A nanobody against ribosomal protein S6 from Glaucocystis

The target is ribosomal protein S6, a component of the small ribosomal subunit, from the alga Glaucocystis. The site considered here is a mostly helical surface that mixes charged and polar side chains with several leucines.

Target sequence: MSITTLKKLQNLNDYETVYILKPDLTASSIMEDIQKYQSLLLEKGADKFIIQNRGKCELVNPVNKFTYGVYVQMNYKAEGKIISLLEKALRLNENVLRFLTIKK

The binder is a nanobody of 116 residues, whose three variable loops are called CDR1, CDR2 and CDR3. Residues are numbered sequentially along each chain, without an antibody numbering scheme.

Starting binder sequence: EVQLQASGGGLVQAGGSLRLSCAASRSIFDVVYMGWYRQAPGKQRELVASIFKSGKTYYPDSVKGRFAISRDNAENTVYLQMNSLKPEDTAVYYCNTLTSDGDQFWGQGTQVTVSS

This is the structural model for those sequences.
């Protein structure tokens, strides 16, 4: 069994990250953010992506006076240690209003 | 600490061309993404071009076919070639990177003004 095969057997978990973007972003800006975060996770060995742009939805709890946001749901398999890297990137992006990651 | 320096902006007549450069102050870490954004007065910053580590590029419809992004890893520099410029392209242009460690860096803007 190769080193690469052994790494694939190491503790990949199922995660769901939902992040909410400012409602006035263009379609290309939304696509760009989606691809940025997918690429970050791919670089760190994540796979099995299912990514859904759920569109503009009303926020249950407004964020900084925004009452709507664009919901992106991303389901993937990853090592738990890369979640902090993803969430750092989300936190630093001014277009991201909120995010939450759940281990499934 | 990495700083990005954007340059190459200026005043140009409609139909003209400009080439923007974004150079790192020192070697950048392994990057996943490099992009150019622009911001016109009273508007939000918007993507105009991006290039990923894989070499894949993306452009919004408003600039597709007119703008081209490229990078020179040896010089730690990303370029934006802007052709067939329109007054609507007038904005401050910013470059941006995302590293594999989740860090994001922004350059100082460079003004592009396209007269009609």
């Amino acid at each position: 069994m190769s080193i690469t095969t052994l790494k694939k057997l190491q503790n990949l978990n199922d995660y769901e990250t939902v992040y909410i973007l400012k409602p006035d972003l263009t379609a290309s800006s939304i696509m760009e953010d989606i691809q940025k975060y997918q690429s970050l996770l791919l670089e760190k060995g994540a796979d099995k992506f299912i990514i859904q742009n759920r569109g503009k939805c009303e926020l249950v709890n407004p964020v900084n006076k925004f009452t709507y946001g664009v919901y992106v749901q991303m389901n993937y398999k990853a090592e738990g240690k890369i979640i902090s890297l993803l969430e750092k990137a989300l936190r630093l992006n001014e277009n991201v209003l909120r995010f939450l990651t759940i281990k499934k | 600490e990495v700083q990005l320096q954007a340059s190459g902006g200026g005043l140009v007549q409609a139909g003209g061309s400009l080439r923007l450069s974004c150079a790192a102050s020192r070697s950048i870490f392994d990057v996943v993404y490099m992009g150019w954004y622009r911001q016109a007065p009273g508007k939000q910053r918007e993507l105009v071009a991006s290039i990923f580590k894989s070499g894949k590029t993306y452009y919004p419809d408003s600039v597709k076919g007119r703008f081209a992004i490229s990078r020179d890893n040896a010089e730690n520099t990303v370029y934006l070639q802007m052709n067939s410029l329109k007054p609507e392209d007038t904005a401050v242009y910013y470059c941006n990177t995302l590293t594999s460690d989740g860090d994001q860096f922004w350059g100082q803007g460079t003004q592009v003004t396209v007269s009609s």

All structures and binding effects described here are computed, and none has been measured. Each design applies one or more swaps to the current lead, the best binder so far. Initially that is the starting nanobody, which has no reliably modelled position on the target.

The D30E+D103V variant shows reduced predicted binding. It lengthens an acidic side chain in CDR1 and trades one in CDR3 for a small hydrophobic group. Neither parent nor variant docks convincingly, so no contact explains the decline.

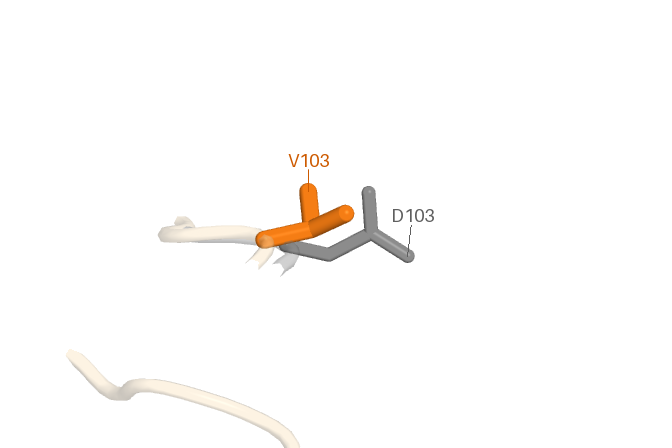
The D103V swap, with the old side chain gray and the new one orange; target residues, blue in these close-ups, are too distant to appear here. Only one of the repeated predictions is pictured each time, with dashes for its possible hydrogen bonds; the text follows the consensus of the predictions, so the two can differ.

The predicted affinity conferred by K53R+L98T trails that of the current lead. Arginine keeps the positive charge in CDR2, while threonine makes a CDR3 side chain smaller and more polar. The binder's placement remains uncertain, as does the cause of the loss.

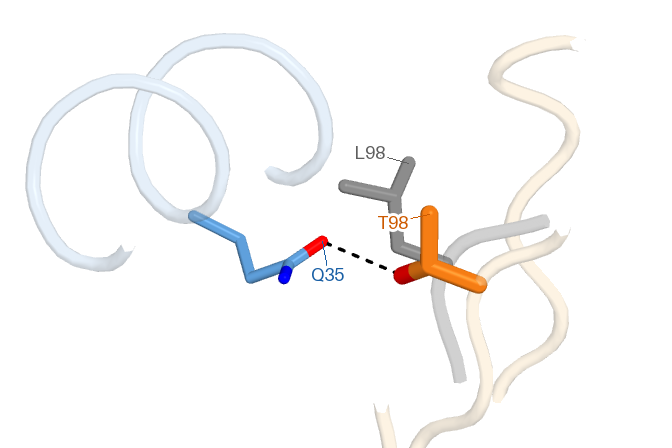
The L98T swap, drawn with target Gln35.

With F52Y+T99S+Q104E, the modelled association with the target seems to deteriorate. These swaps add a hydroxyl to a CDR2 ring and, in CDR3, remove a methyl and introduce a charge. Modest as they are, there is no dependable complex in which to judge them.

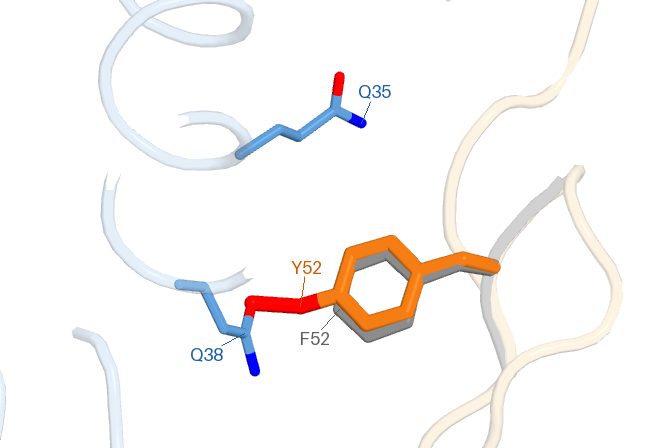
The F52Y swap, drawn with target Gln35 and Gln38.

The computed verdict on S54N+K56Y+L98F is that it destabilizes binding. CDR2 gains an amide and loses a positive charge, and both CDR2 and CDR3 gain an aromatic ring. Such rings often anchor interfaces, but no credible one emerges here.

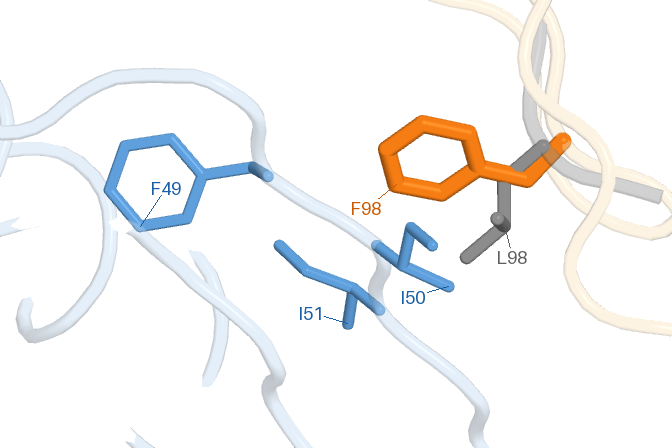
The L98F swap, drawn with target Phe49, Ile50 and Ile51.

The F52G+K53D+S100L variant shows weaker predicted binding. It strips a ring from CDR2, reverses the neighboring charge and adds a hydrophobic side chain to CDR3. The docking is again unresolved, and the starting nanobody remains the current lead.

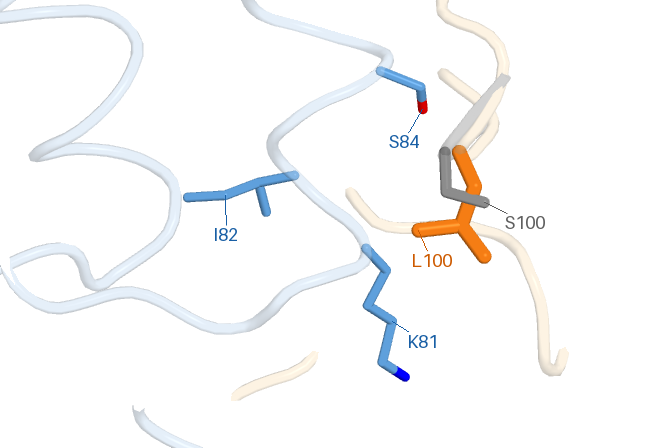
The S100L swap, drawn with target Lys81, Ile82 and Ser84.

The predicted affinity conferred by S54N+Q104S exceeds that of the current lead, and both swaps are carried forward. The binder now adopts a defined position, yet its Asn54 in CDR2 has no consistent partner and its Ser104 in CDR3 only grazes target Leu92. These contacts do not explain the gain. The swaps may act through loop shape, letting unchanged residues engage the target.

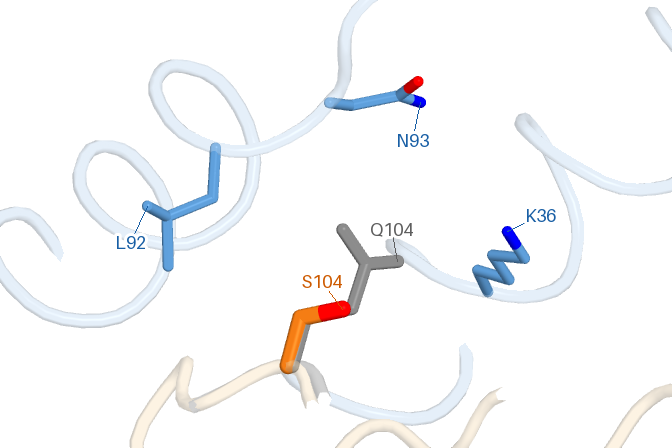
The Q104S swap, drawn with target Lys36, Leu92 and Asn93.

With D101S+S104L, the modelled association seems to deteriorate sharply. In the current lead, CDR3 residue Asp101 forms a salt bridge with target Lys44 and a backbone hydrogen bond with target Lys88. Serine cannot supply the charge, and the variant has no secure placement. The lost bridge is a plausible cause, although the bulkier leucine at binder position 104 may contribute.

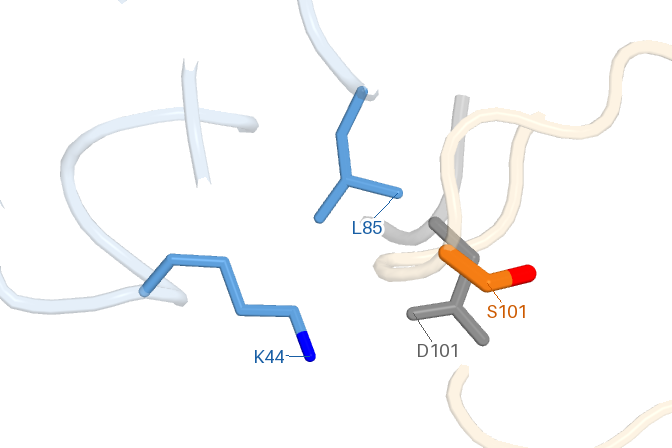
The D101S swap, drawn with target Lys44 and Leu85.

The computed verdict on N96I+D101E is strongly destabilizing for binding. Glutamate preserves the charge of binder Asp101 but carries it one carbon farther out, while isoleucine replaces a CDR3 asparagine that brushes target Lys36. The defined complex disappears. Reach may matter as well as charge opposite target Lys44, though the isoleucine could equally be responsible.

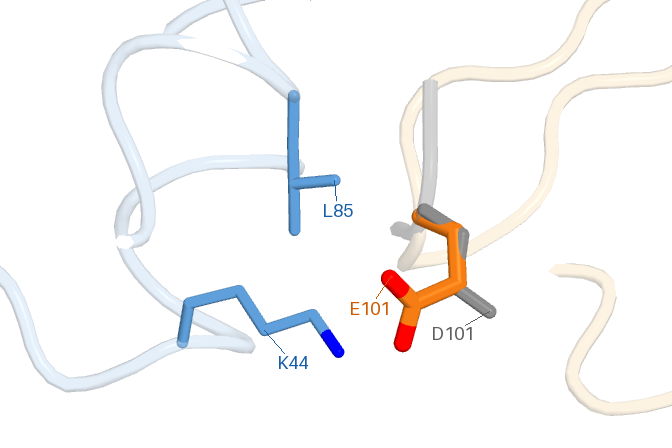
The D101E swap, drawn with target Lys44 and Leu85.

The T99Y+D101Q+S104V variant shows greatly reduced predicted binding and no longer docks reliably. Glutamine removes the charge facing target Lys44, a large ring replaces binder Thr99 where it skims target Leu40, and valine replaces the serine near target Leu92. Serine, glutamate and glutamine have now each accompanied a large loss at binder position 101, which suggests a need for aspartate without isolating it.

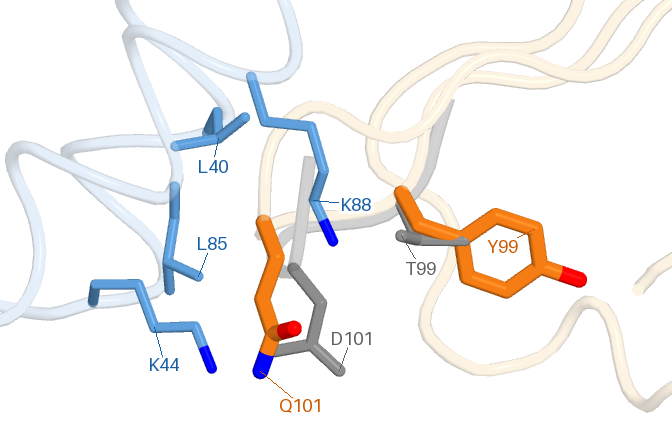
The D101Q and T99Y swaps, drawn with target Leu40, Lys44, Leu85 and Lys88.

The predicted affinity conferred by F52Y+N54S+T99S falls far below that of the current lead. Binder Phe52 lies against target Glu32, Gln35 and Lys36, whose side chains offer carbon stems for a ring to rest on. The variant, which has no settled position, adds a hydroxyl to that ring, undoes the earlier swap at binder position 54 and trims Thr99. The hydroxyl may fit poorly, but the three effects cannot be separated.

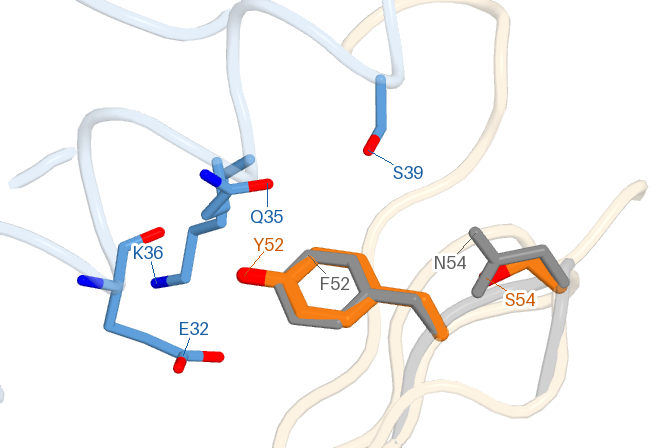
The F52Y and N54S swaps, drawn with target Glu32, Gln35, Lys36 and Ser39.

With Y33Q+F52E+G102D, the modelled association seems to weaken drastically, leaving no trustworthy complex. In the current lead, CDR1 residue Tyr33 donates a hydrogen bond to target Glu32 and rests against it and Lys36. The variant removes both this ring and binder Phe52, putting an acid where it could repel target Glu32. It also adds charge at CDR3 residue Gly102, which lies lightly against target Leu40, Leu85, Lys88, Ala89 and Leu92, a largely nonpolar patch.

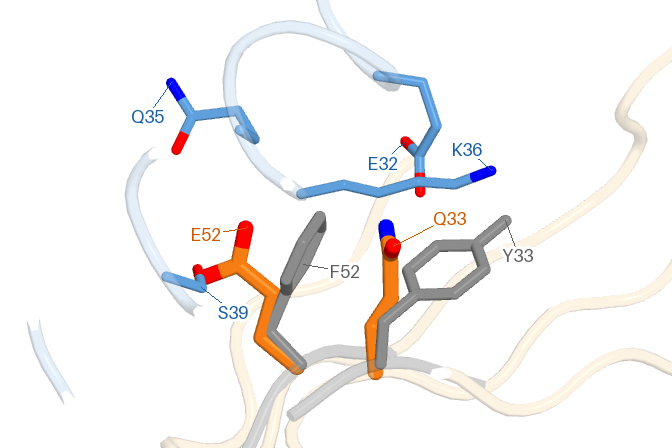
The F52E and Y33Q swaps, drawn with target Glu32, Gln35, Lys36 and Ser39.

The computed verdict on V31S+F52Q+S104D is a major loss of binding, with the docking again uncertain. Binder Val31 has no regular target partner and Ser104 has only a marginal one, so the clearest sacrifice is the packing of Phe52. A flexible glutamine probably cannot replace that flat surface, although the other swaps could disturb the loops.

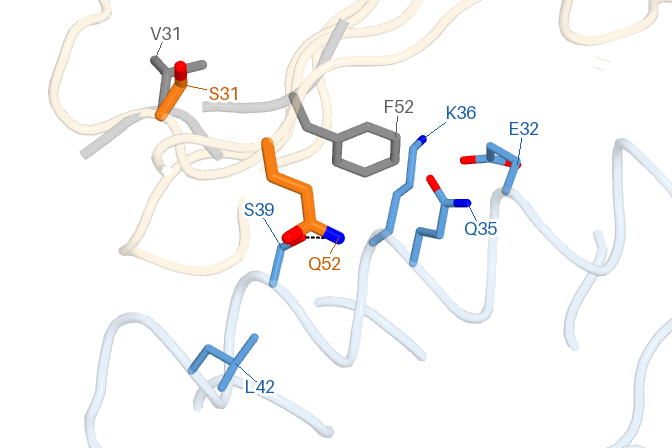
The F52Q and V31S swaps, drawn with target Glu32, Gln35, Lys36, Ser39 and Leu42.

The S50T variant shows much weaker predicted binding. Ser50 in CDR2 forms a hydrogen bond with target Glu32, and threonine retains the hydroxyl needed for it, yet the binder loses its defined position. This lone swap implicates a single methyl group, which presumably crowds its neighbors or turns the hydroxyl away.

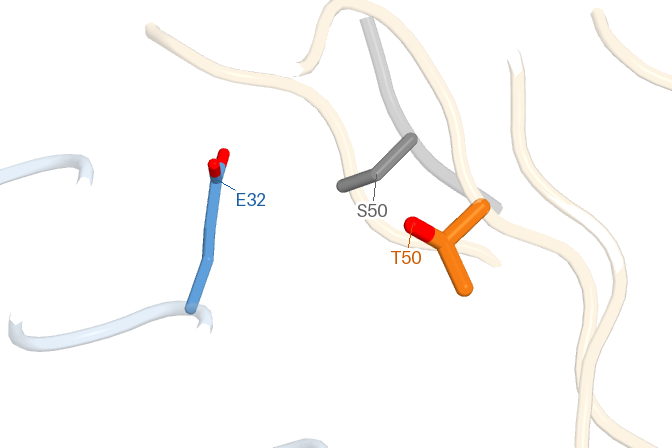
The S50T swap, drawn with target Glu32.

The predicted affinity conferred by Y58H surpasses that of the current lead, and the swap is kept. Tyr58 in CDR2 makes only glancing contact with target Glu32 and Gln35. Histidine forms hydrogen bonds with both and packs against Gln35. Its smaller ring seems to place polar atoms at a distance better suited to these partners.

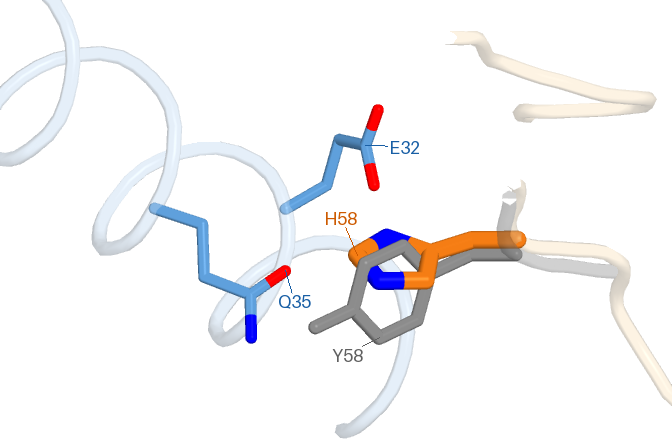
The Y58H swap, drawn with target Glu32 and Gln35.

With F29S+M34A+K56S, the modelled association seems to improve, and this design becomes the current lead. Ser56 in CDR2 gains a hydrogen bond to target Gln35, where lysine had no lasting contact. Binder positions 29 and 34 in CDR1 have no steady target partner before or after.

Elsewhere, binder Val32 gains packing on target Ser39 and binder Leu98 on target Leu40, while binder Asp30 no longer lies near the like charge of target Glu43. In exchange, binder Gln44 loses a hydrogen bond to target Asp24, and binder Phe52 loses its packing on target Ser39. The gain may reflect this general resettling, and no single swap can claim it.

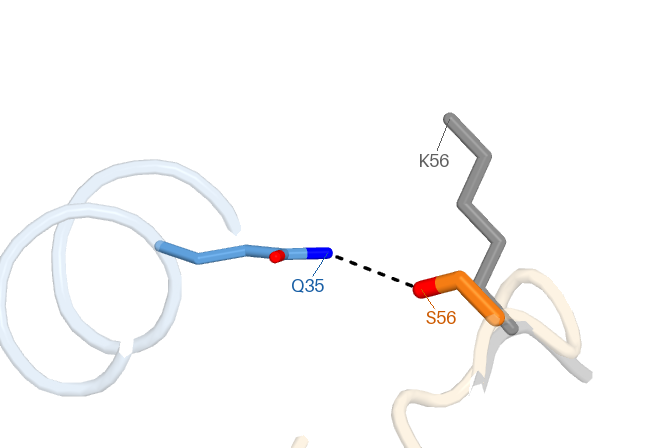
The K56S swap, drawn with target Gln35.

The computed verdict on N54G+G102S is strongly destabilizing for binding. Binder position 54 gives up a faint contact with target Gln35. Ser102 looks productive locally, forming a hydrogen bond to the backbone of target Leu85 and packing against Leu85, Lys88 and Ala89. However, the binder shifts, separating its Val32 from target Ser39, its Ser56 from target Gln35 and its Leu98 from target Lys36. The new contacts apparently fail to repay those losses.

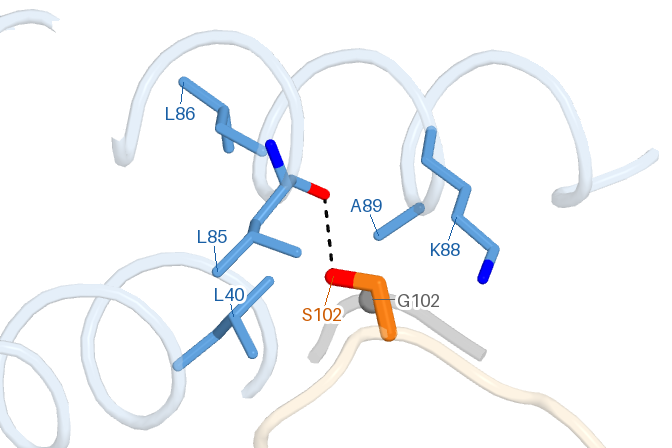
The G102S swap, drawn with target Leu40, Leu85, Leu86, Lys88 and Ala89.

The Y33W+S50G+D103L variant shows severely reduced predicted binding and has no reliable placement. It enlarges the binder ring resting on target Lys36, deletes the hydroxyl bonded to target Glu32 and removes the salt bridge between CDR3 residue Asp103 and target Lys88. Any of the three could account for the decline.

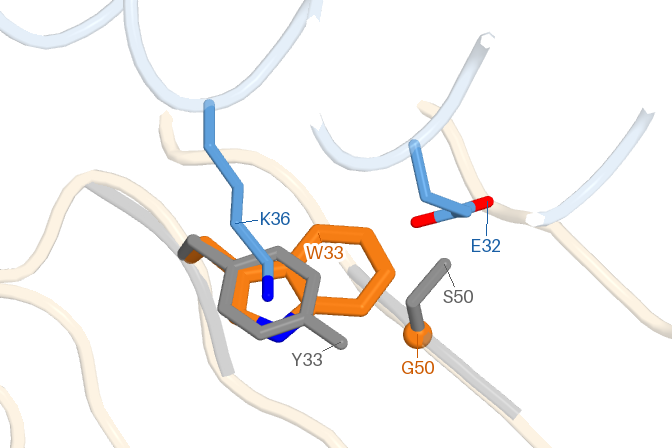
The Y33W and S50G swaps, drawn with target Glu32 and Lys36.

The predicted affinity conferred by Y33R+S56L+G102M lags far behind that of the current lead, and no convincing complex forms. Arginine brings a positive charge toward target Lys36, and leucine cannot keep the hydrogen bond to target Gln35. Methionine would suit the target leucines around binder position 102 chemically, but may be too large for the space.

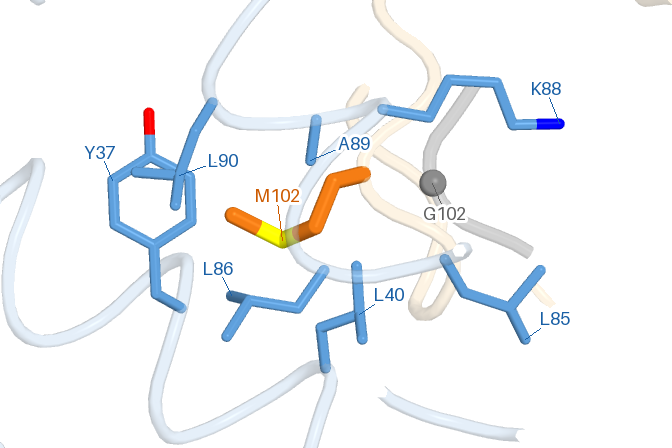
The G102M swap, drawn with target Tyr37, Leu40, Leu85, Leu86, Lys88, Ala89 and Leu90.

With G102E, the modelled association seems to deteriorate steeply. Glutamate might in principle pair with target Lys88, but the glycine's light contacts give way to an undefined complex. This swap stands alone, and the aspartate, serine and methionine variants here also fare much worse. The common explanation may be a lack of room for any side chain, or a backbone shape that requires glycine.

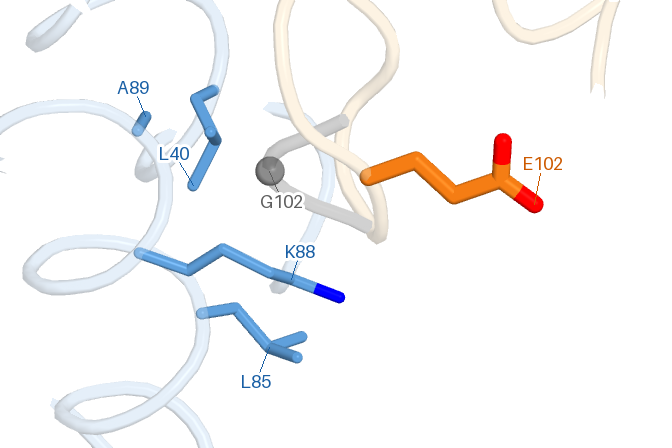
The G102E swap, drawn with target Leu40, Leu85, Lys88 and Ala89.

The best design overall carries F29S+M34A+S54N+K56S+Y58H+Q104S. It is predicted to bind far better than the starting nanobody, though confidence in its interface is only moderate.

Final binder sequence: EVQLQASGGGLVQAGGSLRLSCAASRSISDVVYAGWYRQAPGKQRELVASIFKNGSTHYPDSVKGRFAISRDNAENTVYLQMNSLKPEDTAVYYCNTLTSDGDSFWGQGTQVTVSS

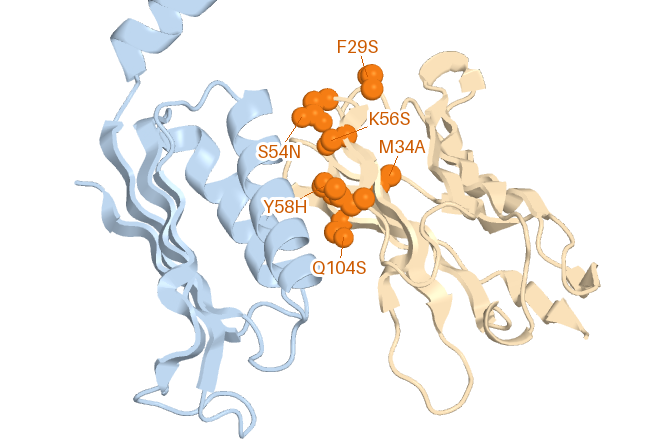
The final complex, with the target pale blue, the binder pale orange and the side chains that differ from the start as orange spheres.

On this target, the predictions favor compact hydrogen-bonding side chains in CDR2: binder Ser50 and His58 toward target Glu32, and Ser56 toward target Gln35. Around them they favor nonpolar packing, with binder Phe52 on target Glu32, Gln35 and Lys36, Tyr33 on Lys36, and framework Leu47 on Glu32. Binder Val32 covers target Ser39, Leu40 and Glu43, and binder Leu98 meets target Lys36 and Leu40.

They also favor complementary charges. Binder Lys53 pairs with target Glu43, which binder Ser100 also contacts, while binder Asp101 and Asp103 pair with target Lys44 and Lys88, respectively. Binder Asn54 and Ser104 are worth keeping together despite their sparse contacts.

The clearest things to avoid are branching at binder position 50 and a side chain, particularly glutamate, at position 102. Replacing binder Tyr33, Phe52 or Asp101 also looks costly, although that evidence comes only from combined swaps. In these models, even a chemically conservative swap can cost the binder its fit.